# Fitting a nanobody to a fungal translationally controlled tumor protein

A tyrosine on a strand of the target, the fungal homolog of translationally controlled tumor protein, offers a binder both an aromatic surface and a hydrogen-bonding partner. The binder here is a 113-residue nanobody. All structures and outcomes below are computed predictions, with nothing measured in an assay.

Target sequence: MLIYKDILTGDEIISDSYNLKEIDGVVYEADCTKITVGGESFDTGANASAEEQEEGAEDSAETKIDVVYSFRLNETGFDKKGYLTYLKGYMKAVKDGLKKKGADEATIKDFETKASGYAKKIISNFKDYEFFTGESMNPDGMIVLLNYREDGVTPYVTVWKHGLEEMKV

Starting nanobody: QVQLQESGGGLVQAGGSLRLSCAASGNTSILNRMGWYRQAPGKEREFVAAISESGKTHYADSVKGRFTISRDNAKNTVYLQMNSLKPEDTAVYYCASGALRYWGQGTQVTVSS

The two are predicted to dock like this:
């Protein structure tokens, strides 16, 4: 199994258990599922232990988005100006990381062009996104985006391809 | 911290109407998309309707044309107008944030024949 980690913070962001679809050469999009945590709908082996206390044995099921729960992503907020300011700094940090790995000027320019194009898409639909930090809550790391597909029910996340590094586990 | 509180549930005859409200309080600046879900006894919780901060709406097929979701961003409140109610609409109705991190306590809707 591959874990994708934030190159800036080391936070675990997502894994290859998700169907990561490369979009515009610059991001991965991954459909998420709604999961039930707690309650009777789970196999009781994990939640039925007497030592697991009350928090793991709630009488009613809670519905959560799987990637947000599994990778302990933390919800945060932005206005449009704040997001653009953040993104400028983030893209510079990712670009610097590419340079350290030996990427040539053509590769760097390609990244910048593709990232700018996708960012316009985010800004055009800004009010439809929800924003998450990794587990560390580091404001300079990757901000994972959550939106819903056109069906209105399928959640999906967007992560920056060049801001991730693979870890085999 | 966000708190969601539903209201407006009750008992109604088939063909009747109810209007549910979901008031959000606390750190509401992180709330963009809001939705309604329902859970009947012995069934899994199911999607009913959702509305984005910009006003874009989505509905489950079972409620299209009968239910209308709306919001008042100044009041941090989301509404569900339920018309032409049927006995199969009987459930506890829950308000939730778009990331499904925050849920209300639920409000009972009972539709008698």
């Amino acid at each position: 199994m591959l874990i994708y980690k934030d190159i800036l913070t080391g936070d675990e962001i997502i894994s290859d258990s998700y169907n990561l679809k490369e979009i515009d050469g610059v991001v991965y999009e991954a459909d998420c599922t709604k999961i039930t945590v707690g309650g009777e709908s789970f196999d009781t082996g994990a939640n039925a232990s007497a030592e697991e206390q009350e928090e793991g044995a709630e009488d009613s099921a809670e519905t959560k988005i799987d990637v947000v729960y599994s990778f302990r992503l933390n919800e945060t907020g932005f206005d449009k100006k704040g997001y653009l300011t953040y993104l400028k700094g983030y893209m510079k940090a990712v670009k610097d990381g590419l340079k350290k790995k030996g990427a040539d000027e053509a590769t760097i320019k390609d990244f910048e062009t593709k990232a700018s194009g996708y960012a316009k898409k985010i800004i055009s639909n800004f009010k439809d996104y929800e924003f998450f930090t990794g587990e560390s809550m580091n404001p300079d790391g990757m901000i994972v985006l959550l939106n819903y597909r056109e069906d209105g029910v399928t959640p999906y996340v967007t992560v920056w391809k060049h801001g991730l590094e693979e870890m085999k586990v | 911290q966000v708190q969601l509180q539903e209201s407006g549930g009750g008992l109604v005859q088939a063909g009747g109407s109810l209007r549910l409200s979901c008031a959000a309080s606390g750190n509401t600046s992180i709330l963009n998309r809001m939705g309604w879900y329902r859970q009947a006894p012995g069934k899994e919780r199911e999607f009913v309707a959702a509305i984005s901060e910009s006003g874009k709406t989505h509905y489950a097929d079972s409620v299209k044309g009968r239910f209308t979701i709306s919001r008042d961003n100044a009041k941090n409140t989301v509404y569900l107008q339920m018309n032409s109610l049927k006995p199969e609409d009987t459930a506890v109705y829950y308000c939730a944030s778009g990331a499904l991190r925050y849920w209300g306590q639920g409000t009972q809707v009972t539709v008698s024949s």

Numbering runs sequentially along each chain, without an antibody scheme. The tyrosine is target Y148, initially met by binder R33 and G98 in the binding loops CDR1 and CDR3. Each round makes swaps in the baseline, the best design so far.

## Round 1

If you try G98N and L100P in the binder, what outcome would you anticipate?

Result: A large predicted decline. In the baseline, the G98 backbone hydrogen-bonds to target Y148, and L100 rests against target K34, T63 and I65. The variant finds no reliable placement. Losing glycine's flexibility or adding proline's rigidity may distort CDR3.

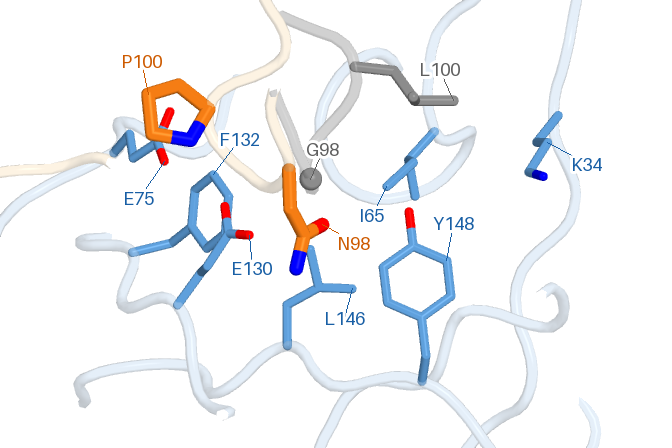
G98N and L100P are overlaid on the baseline pose, with old side chains gray, new ones orange and target residues, including I65 and Y148, blue. Dashes in these pictures mark polar contacts in a single prediction; the discussion ignores those that don't recur across predictions.

## Round 2

In which direction do R33M and Y102H push binding?

Result: Sharply downward, in the prediction, with no clear pose. Binder R33 normally lies against target Y148 and hydrogen-bonds to the G152 backbone, while binder Y102 only grazes target E75. Methionine cannot reproduce arginine's side-chain bond, though either swap could be responsible.

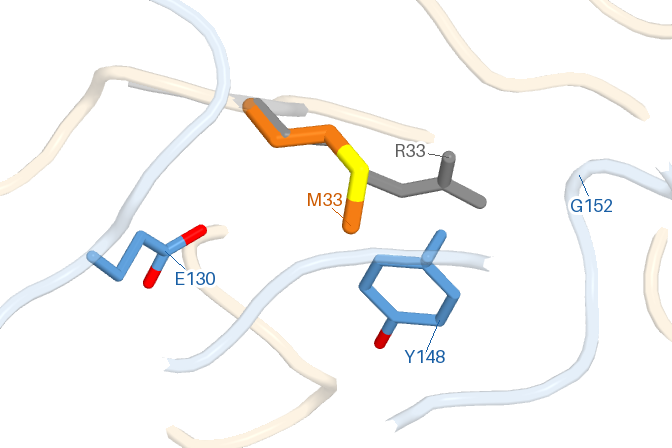
R33M is overlaid on the baseline pose near target E130, Y148 and G152.

## Round 3

How would you characterise the binding outcome of I30T?

Result: Essentially unchanged predicted binding, so the baseline stays. In CDR1, I30 touches target T76, and threonine touches E75 as well. The position appears to tolerate a smaller, more polar side chain.

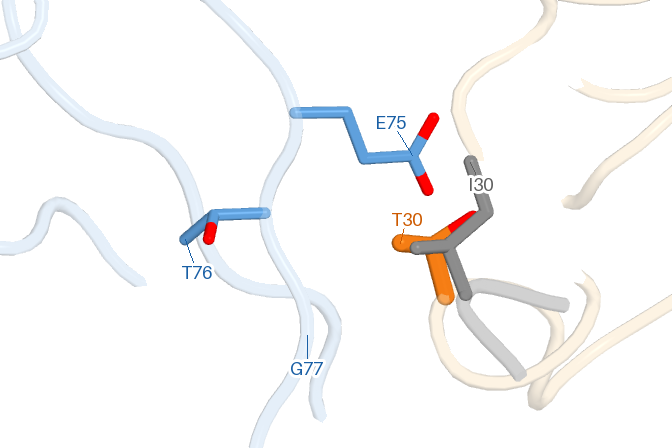
I30T appears beside target E75, T76 and G77.

## Round 4

How would binding shift if the binder takes on I30L and L100Y?

Result: It is predicted to weaken greatly. No dependable pose preserves the contact of I30 with target T76, or of L100 with target K34, T63 and I65. Tyrosine may be too bulky for leucine's place, but its effect is not isolated.

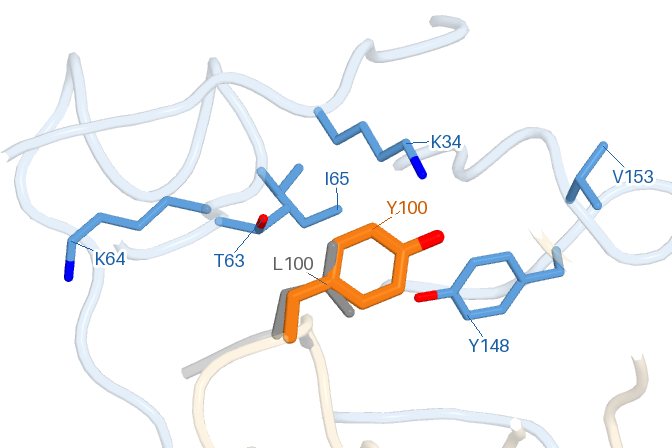
L100Y is shown with target K34, T63 and I65.

## Round 5

What would you expect I30N and L100T to do to binding strength, if anything?

Result: Weaken it greatly, by the prediction. The same baseline contacts are at stake, and the variant's placement is uncertain. Both swaps add polarity, and the shorter threonine may cover target I65 poorly.

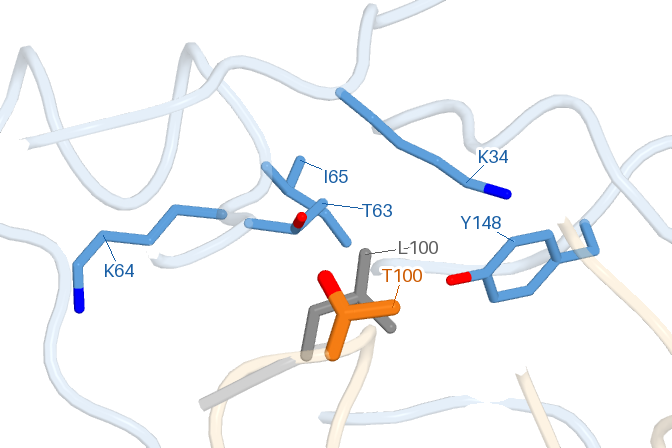
L100T is overlaid on the baseline pose near target K34, T63 and I65.

## Round 6

If you try K56G and L100M, what outcome would you anticipate?

Result: A steep predicted decline, without a trustworthy pose. Glycine removes the CDR2 charge that pairs with target E150, while methionine puts a more flexible chain in leucine's place by target I65. Either could matter.

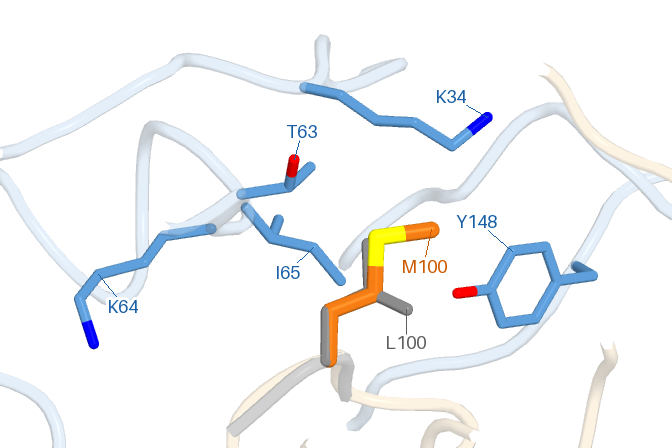
L100M appears with target K34, T63 and I65.

## Round 7

In which direction does N32R push binding?

Result: Upward, in the prediction, and N32R joins the baseline. In CDR1, N32 hydrogen-bonds to the backbone of target Y129. Arginine keeps that bond, adds one to the target F126 backbone and lies against E130. Elsewhere, binder K56 gains a salt bridge with target D128. Arginine's length and hydrogen-bond donors probably help it reach backbone oxygens at the end of the target's helix.

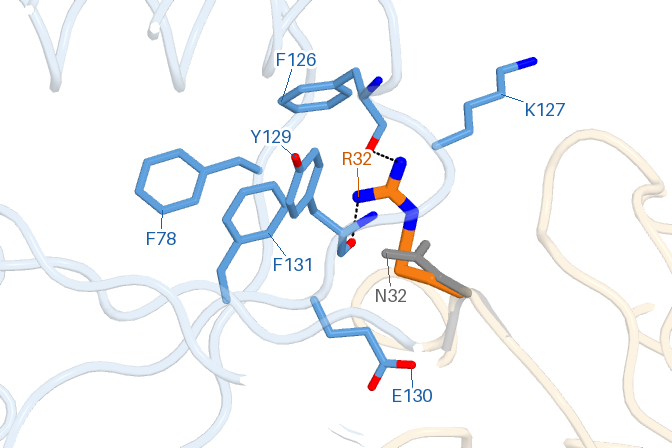
N32R is shown among target F126, Y129 and E130.

## Round 8

How would you characterise the outcome of R33V and R101F?

Result: Severely impaired predicted binding, with no settled placement. In the baseline, R33 meets target Y148 and bonds to the G152 backbone, while R101 in CDR3 bonds to the target L73 backbone. Neither new side chain can donate a hydrogen bond, which may explain the loss.

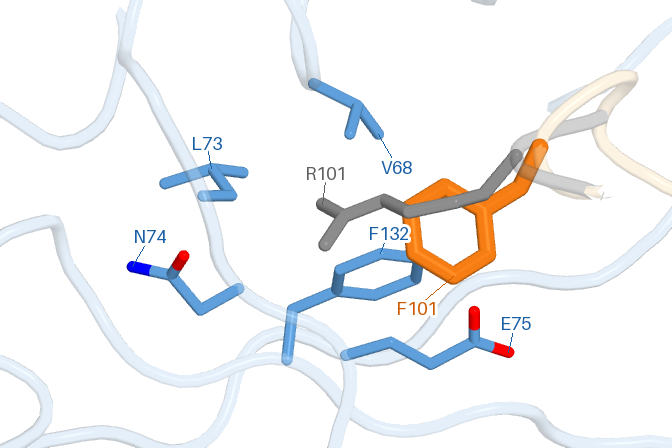
R101F is overlaid on the baseline pose near target L73, N74 and E75.

## Round 9

How would binding shift if the binder takes on G98F?

Result: It is predicted to weaken greatly, and no credible pose emerges. This lone swap shows that position 98 is sensitive. Glycine brings its backbone close enough to bond with target Y148, probably leaving no room for a ring.

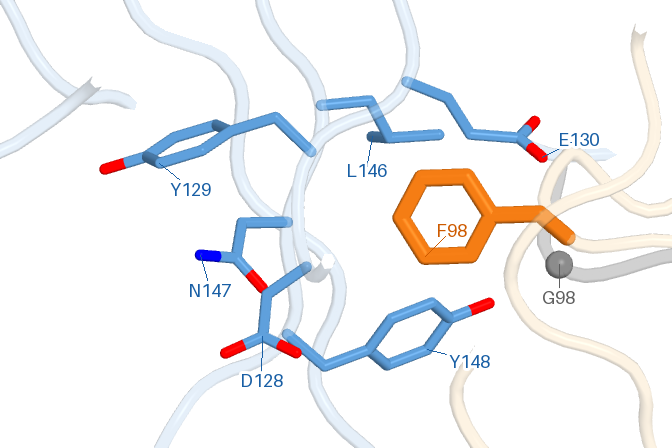
G98F appears among target E130, L146 and Y148.

## Round 10

What would you expect R32K and L100I to do to binding strength?

Result: Reduce it sharply, according to the prediction, leaving the pose unresolved. Lysine keeps the charge but may not match arginine's bonds to the target F126 and Y129 backbone. Isoleucine branches earlier than leucine and may sit differently against target I65.

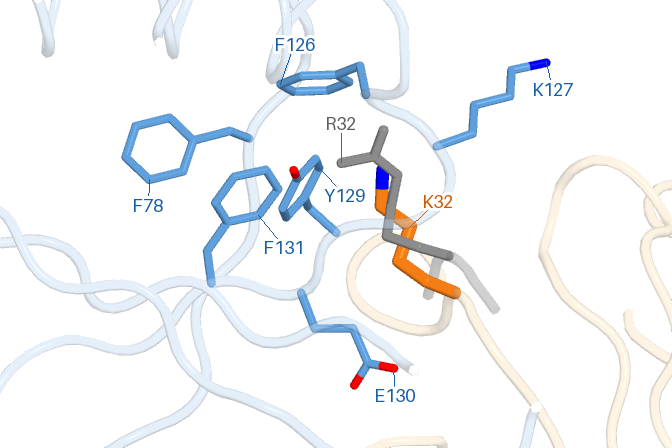
R32K is shown with target F126, Y129 and E130.

## Round 11

If you try S52F and A99S, what outcome would you anticipate?

Result: A large predicted improvement, and both swaps carry forward. In CDR2, S52 scarcely reaches target D128, whereas phenylalanine lies against D128 and Y148. In CDR3, S99 keeps alanine's backbone bond to target E130 and its contact with F132, and adds a hydrogen bond to E75.

Binder R32 also gains contacts with target Y129 and E130, and binder S54 bonds to target D128. Filling a gap and adding a hydroxyl are both plausible benefits, but their shares cannot be separated.

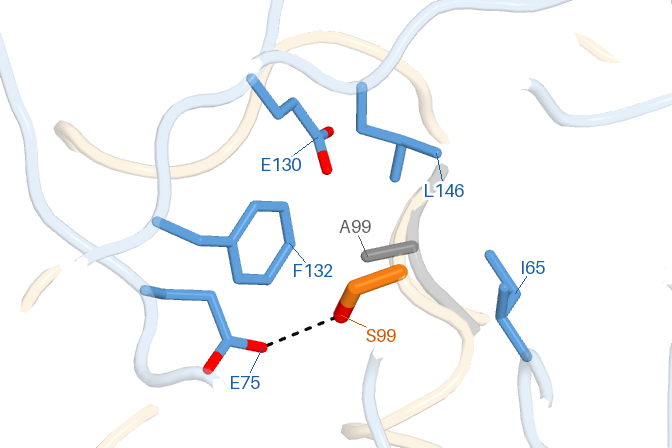
A99S appears beside target E75, E130 and F132.

## Round 12

In which direction does R32Y push binding?

Result: Far downward, in the prediction. In this baseline, R32 bonds to the backbone of target F78, F126 and Y129. Of these bonds, tyrosine keeps only that to F78, while resting against Y129, E130 and F131. Binder H58 gains a bond to the target E150 backbone, but this and the ring's packing apparently cannot replace arginine's network.

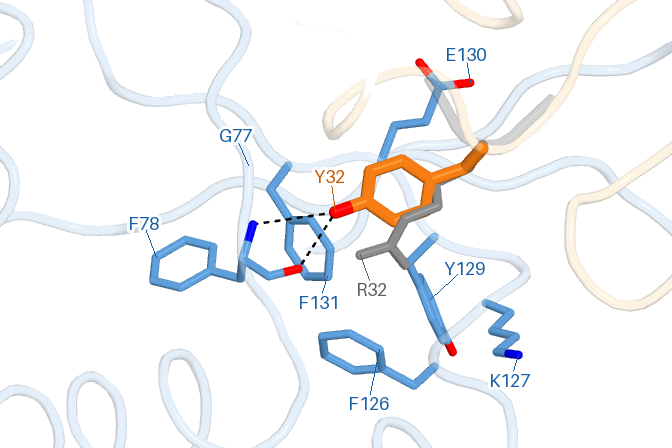
R32Y is shown among target F78, F126, Y129 and F131.

## Round 13

How would you characterise the outcome of L100K and Y102A?

Result: Greatly impaired predicted binding, with no reliable arrangement. Lysine brings a positive charge to leucine's place beside target K34, which may repel it. Y102 only brushes target E75, though removing its ring could also unsettle CDR3.

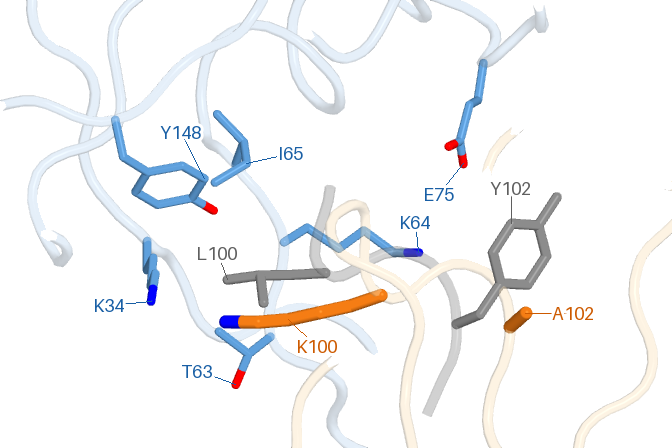
L100K and Y102A appear with target K34, I65 and E75.

## Round 14

How would binding shift if the binder takes on E53L and H58Q?

Result: It is predicted to strengthen, and both CDR2 swaps enter the baseline. Leucine lies against target K127, as glutamate does before it. Glutamine keeps histidine's contact with target G152 and adds a bond to the R149 backbone, a possible source of the gain, although neither swap is tested alone.

Binder R32, F47 and S54 gain contacts with target F131, G152 and K127, respectively. Meanwhile, binder I30 leaves target E75 and T76, and R32 loses its bond to target F78.

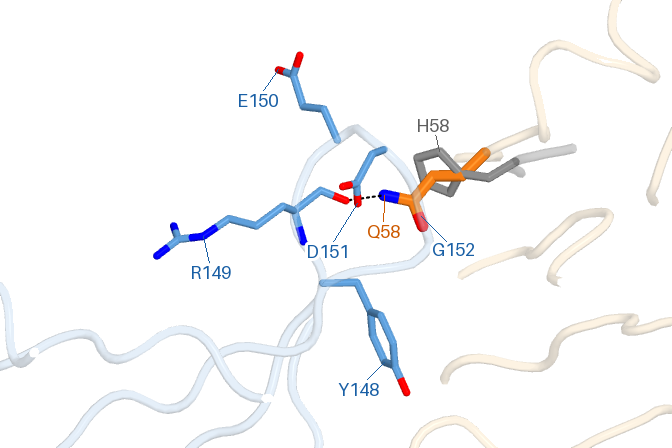
H58Q is shown beside target R149, E150 and G152.

## Round 15

What would you expect L53R and G98R to do to binding strength?

Result: Weaken it greatly, by the prediction, with no convincing pose. Arginine replaces leucine next to the positive target K127, and replaces glycine next to target Y148. Repulsion is possible at the former, and crowding at the latter would agree with G98F.

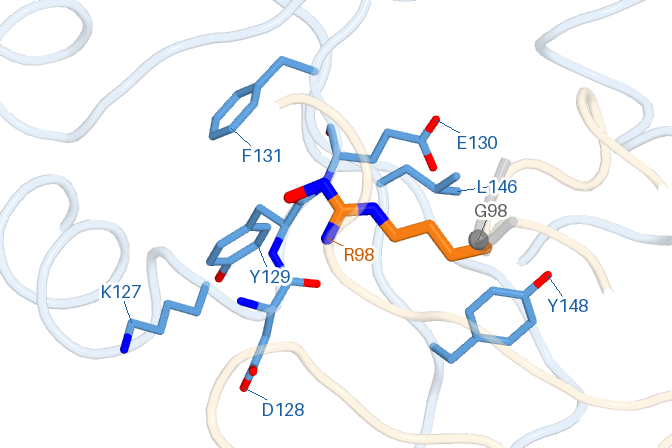
G98R appears among target E130, L146 and Y148.

## Round 16

If you try L53I and L100I, what outcome would you anticipate?

Result: A predicted decline. Binder I53 still touches target K127. I100 keeps leucine's contacts with target K34 and I65 and adds T63 and K64, while binder framework residue W103 loses T63. These contacts do not clearly explain the drop, though the altered branching may fit less well.

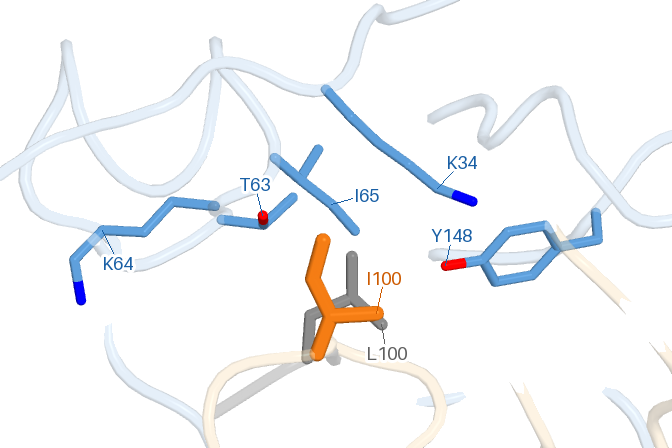
L100I is shown with target K34, T63, K64 and I65.

## Round 17

In which direction do F52L and S99R push binding?

Result: Steeply downward, in the prediction, and the placement becomes uncertain. Leucine removes the ring resting on target D128. Arginine could in principle pair with target E75, but may be too large for serine's place against F132.

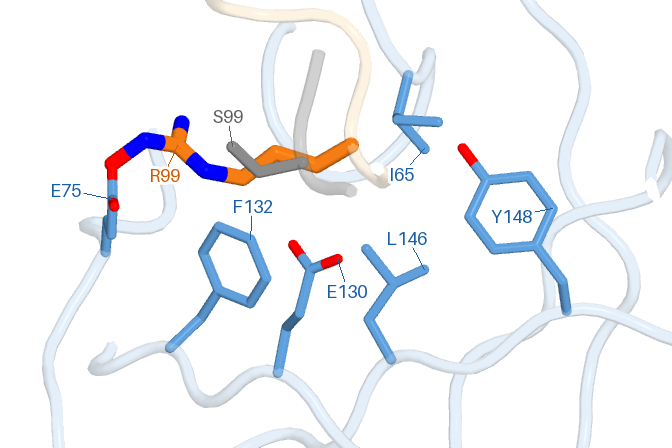
S99R appears beside target E75, E130 and F132.

## What does this target want from a binder?

The best design carries N32R, S52F, E53L, H58Q and A99S. It is predicted to bind far better than the start, with a confidently modelled interface.

Final nanobody: QVQLQESGGGLVQAGGSLRLSCAASGNTSILRRMGWYRQAPGKEREFVAAIFLSGKTQYADSVKGRFTISRDNAKNTVYLQMNSLKPEDTAVYYCASGSLRYWGQGTQVTVSS

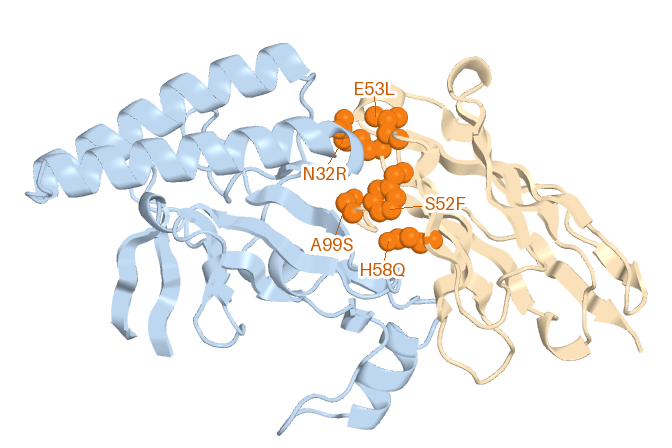
The whole final complex shows the target in pale blue, the binder in pale orange and the side chains changed from the start as orange spheres.

The predictions favor side chains that hydrogen-bond to the target's backbone. Binder R32, reaching target F126 and Y129, is the only benefit shown by a lone swap. Binder R33 and Q58 play similar roles at target G152 and R149.

In CDR2, they favor hydrophobic F52 and L53 against target D128 and K127, with polar S54 and positive K56 engaging D128. In CDR3, they favor glycine at 98 by target Y148, a small residue such as serine at 99 by target E75 and F132, and leucine at 100 against target K34 and I65. Binder framework residues F47 and W103 add packing.

The predictions argue against bulk at binder position 98 and tyrosine at 32. With less certainty, because the swaps come in pairs, they also argue against losing R33, placing a long side chain at 99, or replacing L100, even with a close chemical relative.